Q: The target is a NUDIX domain-containing protein from Neptunomonas concharum, or possibly one domain of it: MLYKKRRFFVKKRLNSTKSFVVGFLFNPSLTHVVLIEKNKPLWQKGRLNGLGGLVNDGESISNAISREVFEESGVMLPPQLWSQFHKTTNKDDKIVHYFFAVSSLANKAKSNEKEKVSLVSINQLPSNCLHDIKKLIMLAMGRMDCTSI

The starting binder is an antibody Fv: VH: EVQLQESGPSLVKPSQTLSLTCSVTGDSVTSDPWSWIRKFPGNKLEYMGYIDTSGSTYYHPSLKSRISITRDTSKNQHYLQLSSVTTEDTATYYCANMMQGYWGEGTLVTVSA VL: DIVLTQSPATLSVTPGDSVSLSCRASQSVEFNLHWYQQKSHESPRLLIKYAKTLASGIPSRFSGSGSGTDFTLSINSVETEDFGMYFCQQSIDRPFTFGGGTKLEIK

Modelled complex:
């Protein structure tokens, strides 16, 4: 009995891997990117990140980034406009999928009631960005050069 | 398969609150933004608003003082309330998932003395 | 609000004809334009998303084209099941808005 309960807990832990999406929406001139000032989770509070959130059960990561960007900024972009360029797995078995998109809709991004969303100059990133944001932006722009021509 | 079904009274008196329920099967009310749309006589469609996966709402500016969209995750339902109705609120009301393009069958609500 | 103007208001055709339905936006909606079909006593059905992308389960006789302000829904060889109302809808700015519709009816 106890052994089967322990097997159940191990099985449940293996099935609890969470996937997240983070998207960087650039303007067409590649001078600005849309960032959000996070209120949640607590460790991100007051910090700037790309738009994103939790991938729901049964949801593709492409649908997830399209949905999260819409919910946070009011910008509706099709899933196929988003290009994945990076993926990380942290110590808690959380997977983060990083996407970029280039669209004039970056100029229409608006804050929601909970979190401030702004179009930020890439050359003047605020000091409250998360530690990896500059690196991630540079990585995304490097991948654009590979796919642009 | 995802199915949406609107329910509520078909007749409401002026100045009362119109209350409708959307029952969702085959998906979760927390998986996507869920919307209300109405179709007036003459086939004019109006987007009323939505509730998103976090529970935050957006409302059409012309309705913002009278509209409330809520949900009950345990019943897998979301709700529309529209207060202070007039005969101009007579319409077929639809719930929808605009991200995926699913619509309910609609329910006609008549506002009449 | 962005106004979507659909033309014609009514289109009468014989099954087998090919037709085009127009949607014009009052300002650019880029590619954020979607097409819905609604038959009598049925739910609206998404046909085309983002101007050109066929929705899941929609027959290939339907296609979409255009960008910016001028959009077209095309039906190649209309079938009897295709008669009904067609609406365009924009998703570039909230509130989302719909066109006035085109009724496709049998001649």

How does it sit?

A: Every structure and outcome here is computed, not measured. Binder residues carry H: or L: for heavy or light chain, numbered sequentially along each; unprefixed residues are the target's.

The heavy chain covers the helix bearing Arg67, Phe70 and Glu71, with a salt bridge from H:Asp32 to Arg67. The light chain lies over the loop from Met76 to Pro78 and the helix bearing Leu105 and Lys108.

Q: Before I put L:Arg94Lys on the order sheet, does it hurt binding?

A: Yes, predicted binding suffers. This CDR-L3 arginine only grazes Gly74, and the lysine mutant has no reliable pose. The charge is conserved, and so faint a contact doesn't explain the loss. The starting design remains the reference.

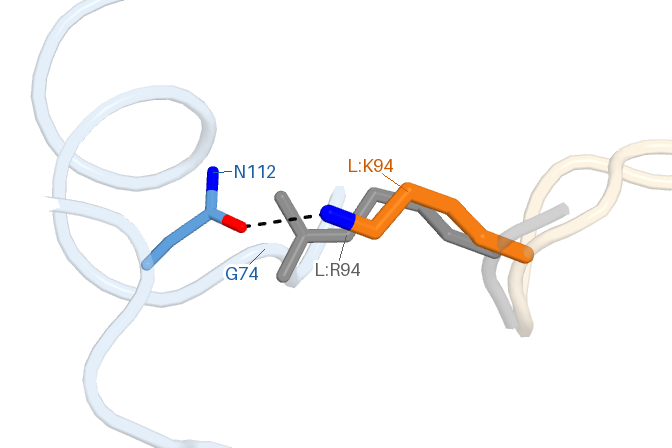
L:Arg94Lys with Gly74 and Asn112, showing the old side chain in gray, the new in orange and target residues in blue. Only one of the repeated predictions is pictured each time, with dashes for its possible hydrogen bonds; the text goes by what most predictions agree on, which may be fewer bonds.

Q: Say whether H:Ser31Asp, H:Ser56Gln and L:Glu30Gly together raise binding.

A: They don't; they lower it in the prediction, leaving the pose uncertain. In the reference, H:Ser31 hydrogen-bonds through its backbone to Asn56, H:Ser56 bonds to Lys114, and L:Glu30 bonds to Ser104 while touching Leu105. Aspartate may be unwelcome near Asp57 and Glu59, and glycine removes a contacting side chain, but neither can be singled out.

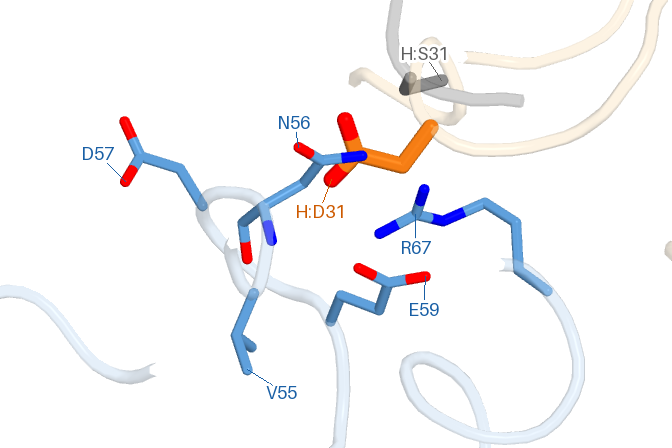
H:Ser31Asp laid onto the reference pose, with Asn56, Asp57, Glu59 and Arg67.

Q: Does H:Ser31Ile make this a weaker binder?

A: No, a stronger one, as modelled. In CDR-H1, isoleucine keeps the backbone hydrogen bond to Asn56 and also rests against that residue. The added surface probably helps, although L:Ser91 loses touch with Met76. This mutant becomes the reference.

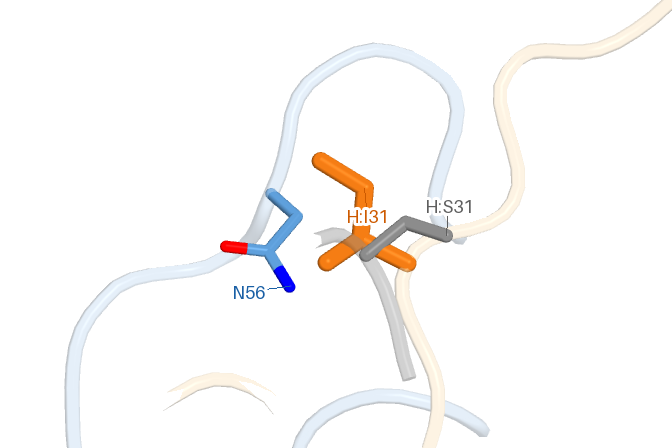
H:Ser31Ile beside Asn56.

Q: Before I order H:Pro33Ile, does it hurt binding?

A: No, it is predicted to help, and it is carried forward. Both residues lie against Arg67, Phe70 and Glu71, so their partners alone don't explain the gain. Replacing the rigid proline may let CDR-H1 and its neighbours settle differently: H:Ser54 gains a hydrogen bond to Glu113, H:Met98 replaces H:Met99 on Phe70, and H:Asp32 escapes the like charge of Glu59, though H:Asp52 now approaches Glu113.

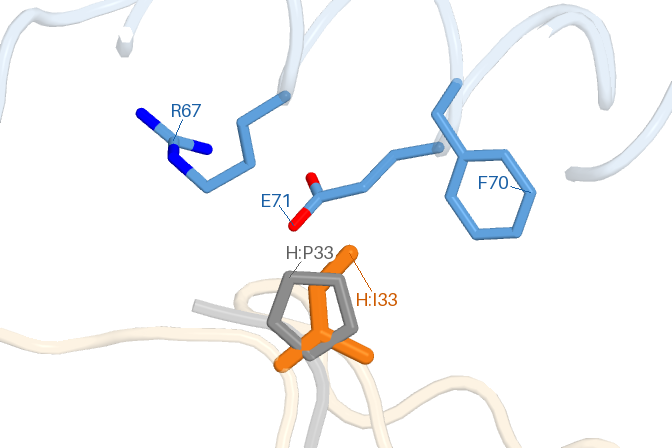
H:Pro33Ile with Arg67, Phe70 and Glu71.

Q: Say whether H:Thr53Pro, H:Ser54Val and L:Glu30Thr raise binding.

A: They don't; computed binding drops sharply, with no dependable pose. In CDR-H2, H:Thr53 hydrogen-bonds to Arg67 and Glu71, and H:Ser54 to Glu113. Proline has neither a hydroxyl nor a backbone NH, valine has no polar group, and threonine shortens the reach of L:Glu30 toward Ser104. Any of these could contribute. The reference stands.

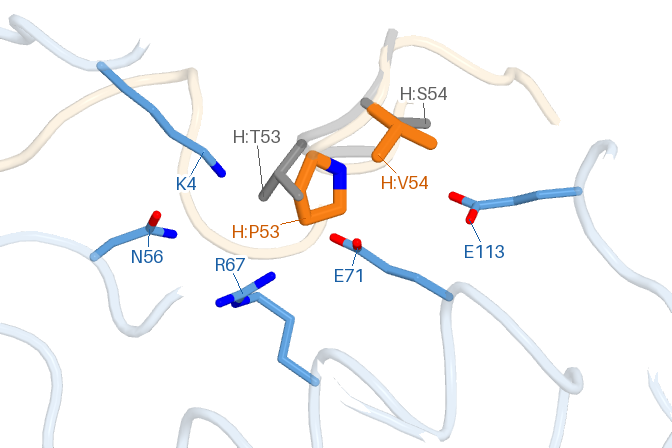
H:Thr53Pro and H:Ser54Val laid onto the reference pose, with Arg67, Glu71 and Glu113.

Q: Does L:Asn32Leu weaken the binder?

A: No, the prediction is a stronger one. This CDR-L1 position trades a hydrogen bond to the Met76 backbone for packing against Met76 and Leu105, while L:Tyr50 lets go of Leu77. Covering two greasy side chains seems worth more than the polar bond. This is the new reference.

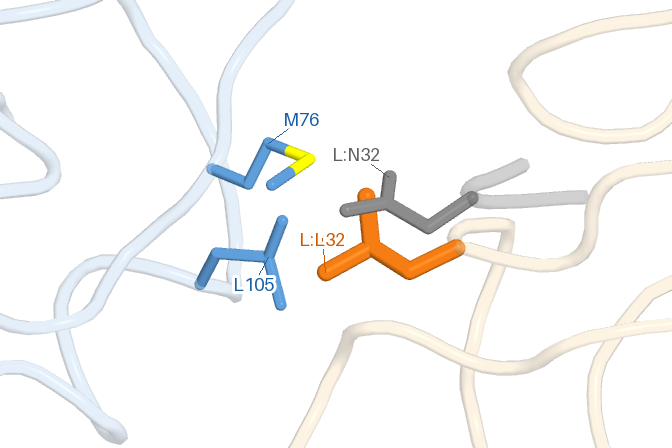
L:Asn32Leu with Met76 and Leu105.

Q: Would ordering L:Leu32Arg mean hurting binding?

A: Yes, modelled binding suffers badly, and no trustworthy pose emerges. Arginine would put a long, charged side chain where leucine meets Met76 and Leu105, probably costing water contacts that this nonpolar patch cannot replace. Leucine stays.

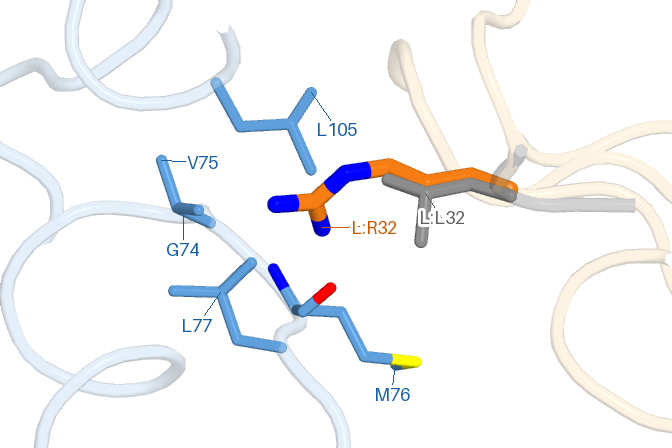
L:Leu32Arg laid onto the reference pose, with Met76, Leu77 and Leu105.

Q: Say whether L:Phe31Arg raises binding.

A: It doesn't; expected binding falls a long way. The CDR-L1 phenylalanine lies against Pro78 and Leu105, whereas arginine merely brushes Leu81. L:Leu32 also shifts from Leu105 to Pro78, and L:Tyr50 from Met76 to Pro79. A new salt bridge from L:Asp93 to Lys108 apparently cannot offset the disrupted hydrophobic cluster.

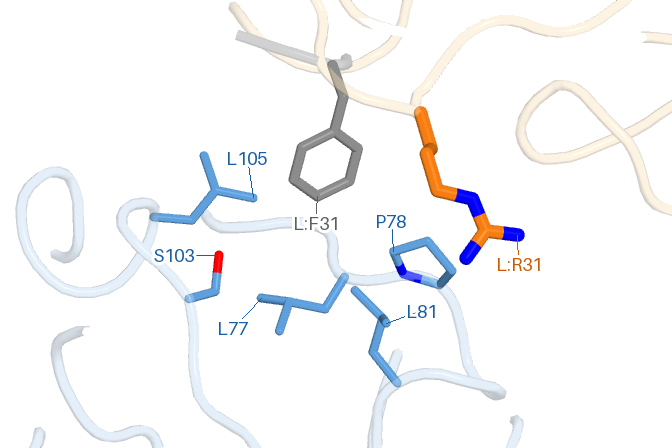
L:Phe31Arg with Pro78, Leu81 and Leu105.

Q: Does L:Tyr50His make a weaker binder?

A: Yes, much weaker by prediction. The CDR-L2 tyrosine spans Met76 and Pro78; the smaller, more polar histidine reaches only Pro78. L:Ser91, which touches Met76 again in the reference, loses it too, so uncovering that methionine is a plausible cause.

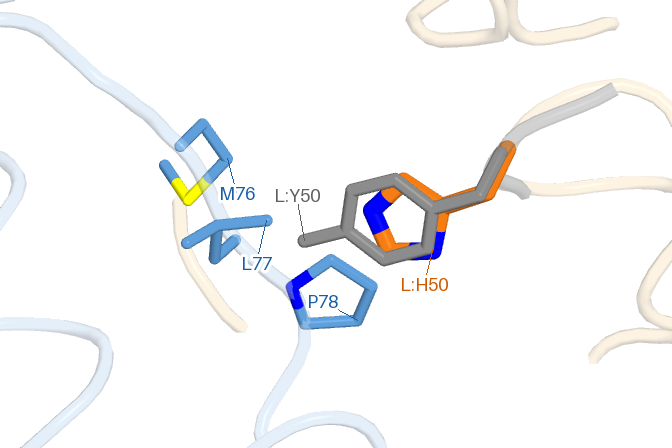
L:Tyr50His with Met76, Leu77 and Pro78.

Q: Before H:Met98Trp goes on the order sheet, does it hurt binding?

A: Yes, computed binding suffers. The CDR-H3 methionine touches Phe70 and Met76, but tryptophan keeps only Met76. H:Ile33 loses Arg67 and H:Met99 loses Ser66, although H:Tyr50 gains a hydrogen bond to Asn112. The bulky rings probably fit less well than a flexible chain.

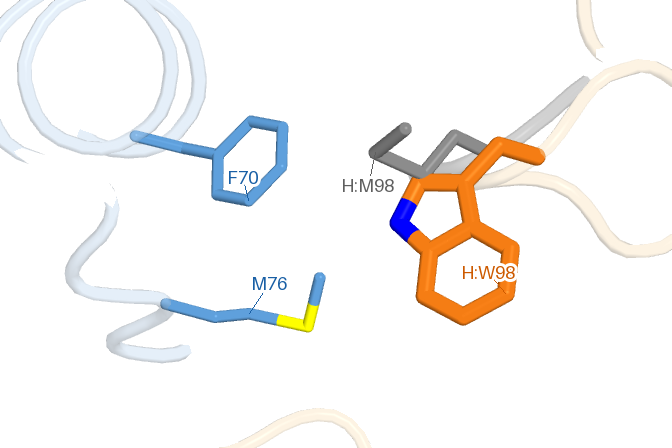
H:Met98Trp with Phe70 and Met76.

Q: Say whether L:Phe31Gln raises binding.

A: It doesn't; the predicted drop is large. Glutamine gives up Pro78 and Leu105 and finds no lasting partner. Since it is neutral and fares badly like arginine, the likely problem in both is losing the nonpolar ring. The L:Asn32Leu mutant is still the reference.

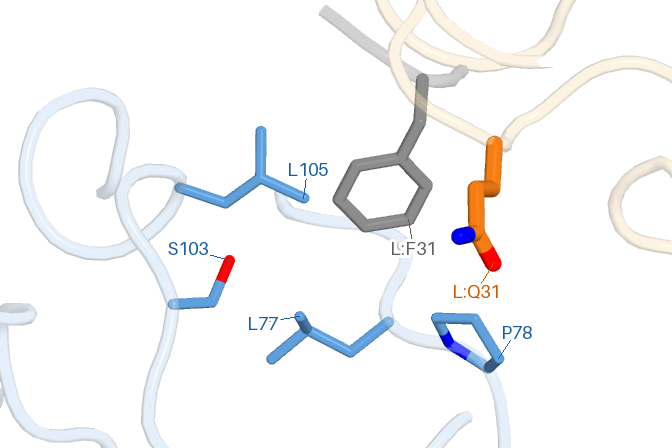
L:Phe31Gln with Pro78 and Leu105.

Q: Do H:Ser54Arg, H:Met99Phe and L:Arg94Lys together weaken the binder?

A: No, they strengthen it in the model, and all three enter the reference. Where H:Ser54 bonds only to Glu113, arginine forms salt bridges with Glu68, Glu71, Glu72 and Glu113, plus a hydrogen bond to the Gly52 backbone. H:Met99 touches Ser66 and Met76; phenylalanine covers Arg67, Phe70 and Met76. L:Arg94 by now bonds to Asn112 close to the like charge of Lys110, and lysine keeps the bond without that close approach. Elsewhere, H:Tyr50 bonds to Asn112 and L:Asp93 pairs with Lys108.

A positive charge among glutamates is an attractive explanation, but no mutation is isolated here, and L:Arg94Lys alone lowered predicted binding in the starting design.

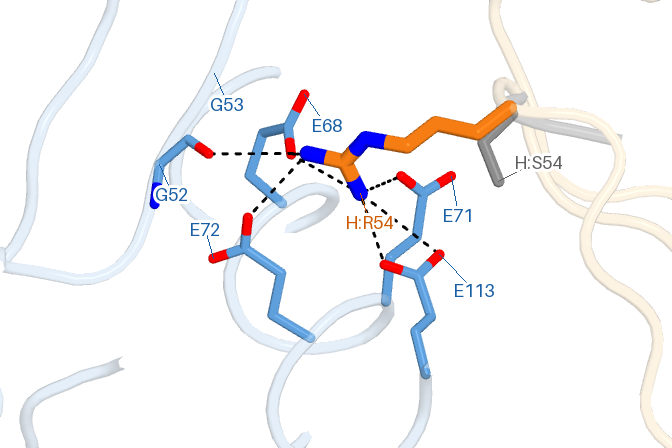
H:Ser54Arg with Gly52, Glu68, Glu71, Glu72 and Glu113.

Q: Before I order L:Leu32Phe, L:Asp93Pro and L:Phe96Ile as one mutant, do they hurt binding?

A: Yes, predicted binding suffers heavily, and the pose is unresolved. Phenylalanine may crowd leucine's place by Met76 and Leu105. In CDR-L3, proline removes the charge that pairs with Lys108, and isoleucine replaces the ring resting on Phe70. Their shares can't be separated, and none is kept.

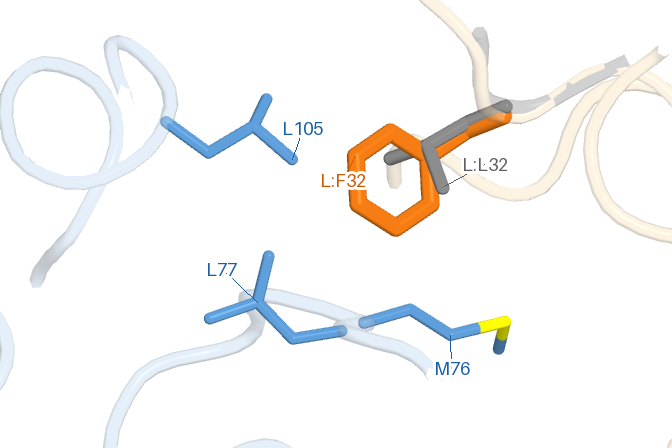
L:Leu32Phe laid onto the reference pose, with Met76, Leu77 and Leu105.

Q: Say whether L:Ile92Ser raises binding.

A: It doesn't; it lowers modelled binding. The CDR-L3 isoleucine leans on Leu105 and Lys108, while serine offers only a hydrogen bond to Lys108. As at L:32, nonpolar contact near Leu105 appears more valuable than one polar bond.

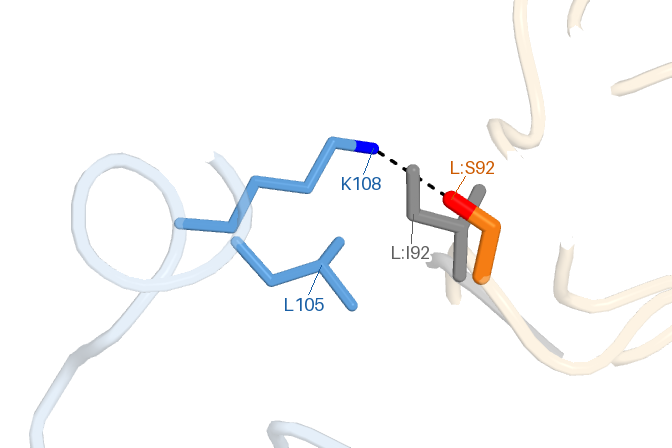
L:Ile92Ser with Leu105 and Lys108.

Q: Does H:Arg54Tyr make this a weaker binder?

A: Yes, far weaker as computed, with no convincing pose. Tyrosine cannot form arginine's salt bridges to Glu68, Glu71, Glu72 and Glu113. That suggests the charge matters, though uncharged serine supported a pose earlier, so the ring's bulk may also be at fault.

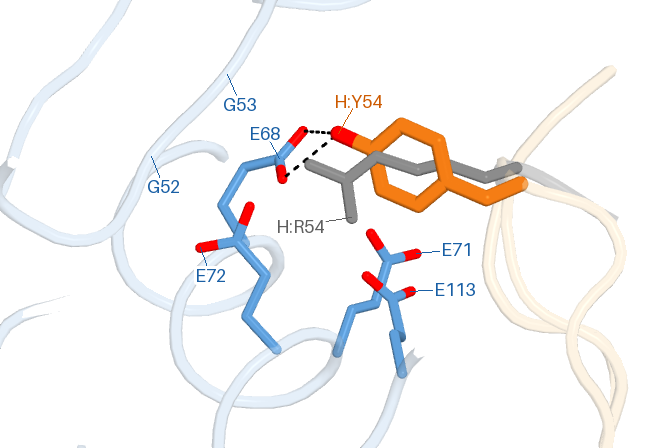
H:Arg54Tyr with Gly52, Glu68, Glu71, Glu72 and Glu113.

Q: Which design is best overall?

A: The one carrying H:Ser31Ile, H:Pro33Ile, H:Ser54Arg, H:Met99Phe, L:Asn32Leu and L:Arg94Lys. Its interface is confidently modelled, and its predicted binding is far better than the start's.

Its sequence is: VH: EVQLQESGPSLVKPSQTLSLTCSVTGDSVTIDIWSWIRKFPGNKLEYMGYIDTRGSTYYHPSLKSRISITRDTSKNQHYLQLSSVTTEDTATYYCANMFQGYWGEGTLVTVSA VL: DIVLTQSPATLSVTPGDSVSLSCRASQSVEFLLHWYQQKSHESPRLLIKYAKTLASGIPSRFSGSGSGTDFTLSINSVETEDFGMYFCQQSIDKPFTFGGGTKLEIK

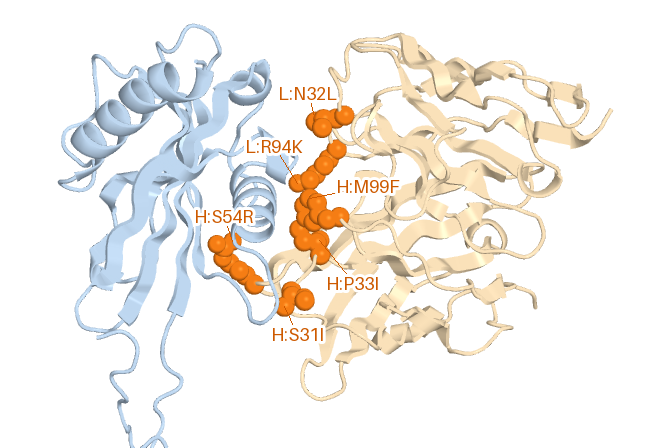
The final complex, with the target pale blue, the binder pale orange and side chains that differ from the start as orange spheres.

Q: What does this target want from a binder?

A: The predictions favor nonpolar cover over Met76, Pro78 and Leu105, from aromatic rings at L:31 and L:50, leucine at L:32 and isoleucine at L:92. On the heavy chain, they favor isoleucine at H:31 against Asn56, isoleucine at H:33 against the Phe70 helix, and flexible methionine at H:98. The acidic cluster of Glu68, Glu71, Glu72 and Glu113 appears to suit arginine at H:54.

H:Thr53, H:Phe99, L:Glu30, L:Asp93 and L:Phe96 also make contacts, but vary only in combinations, so their individual worth is less certain.

The predictions argue against polar or charged replacements on the hydrophobic patch, tryptophan at H:98 and tyrosine at H:54, and against trading good packing for a lone hydrogen bond.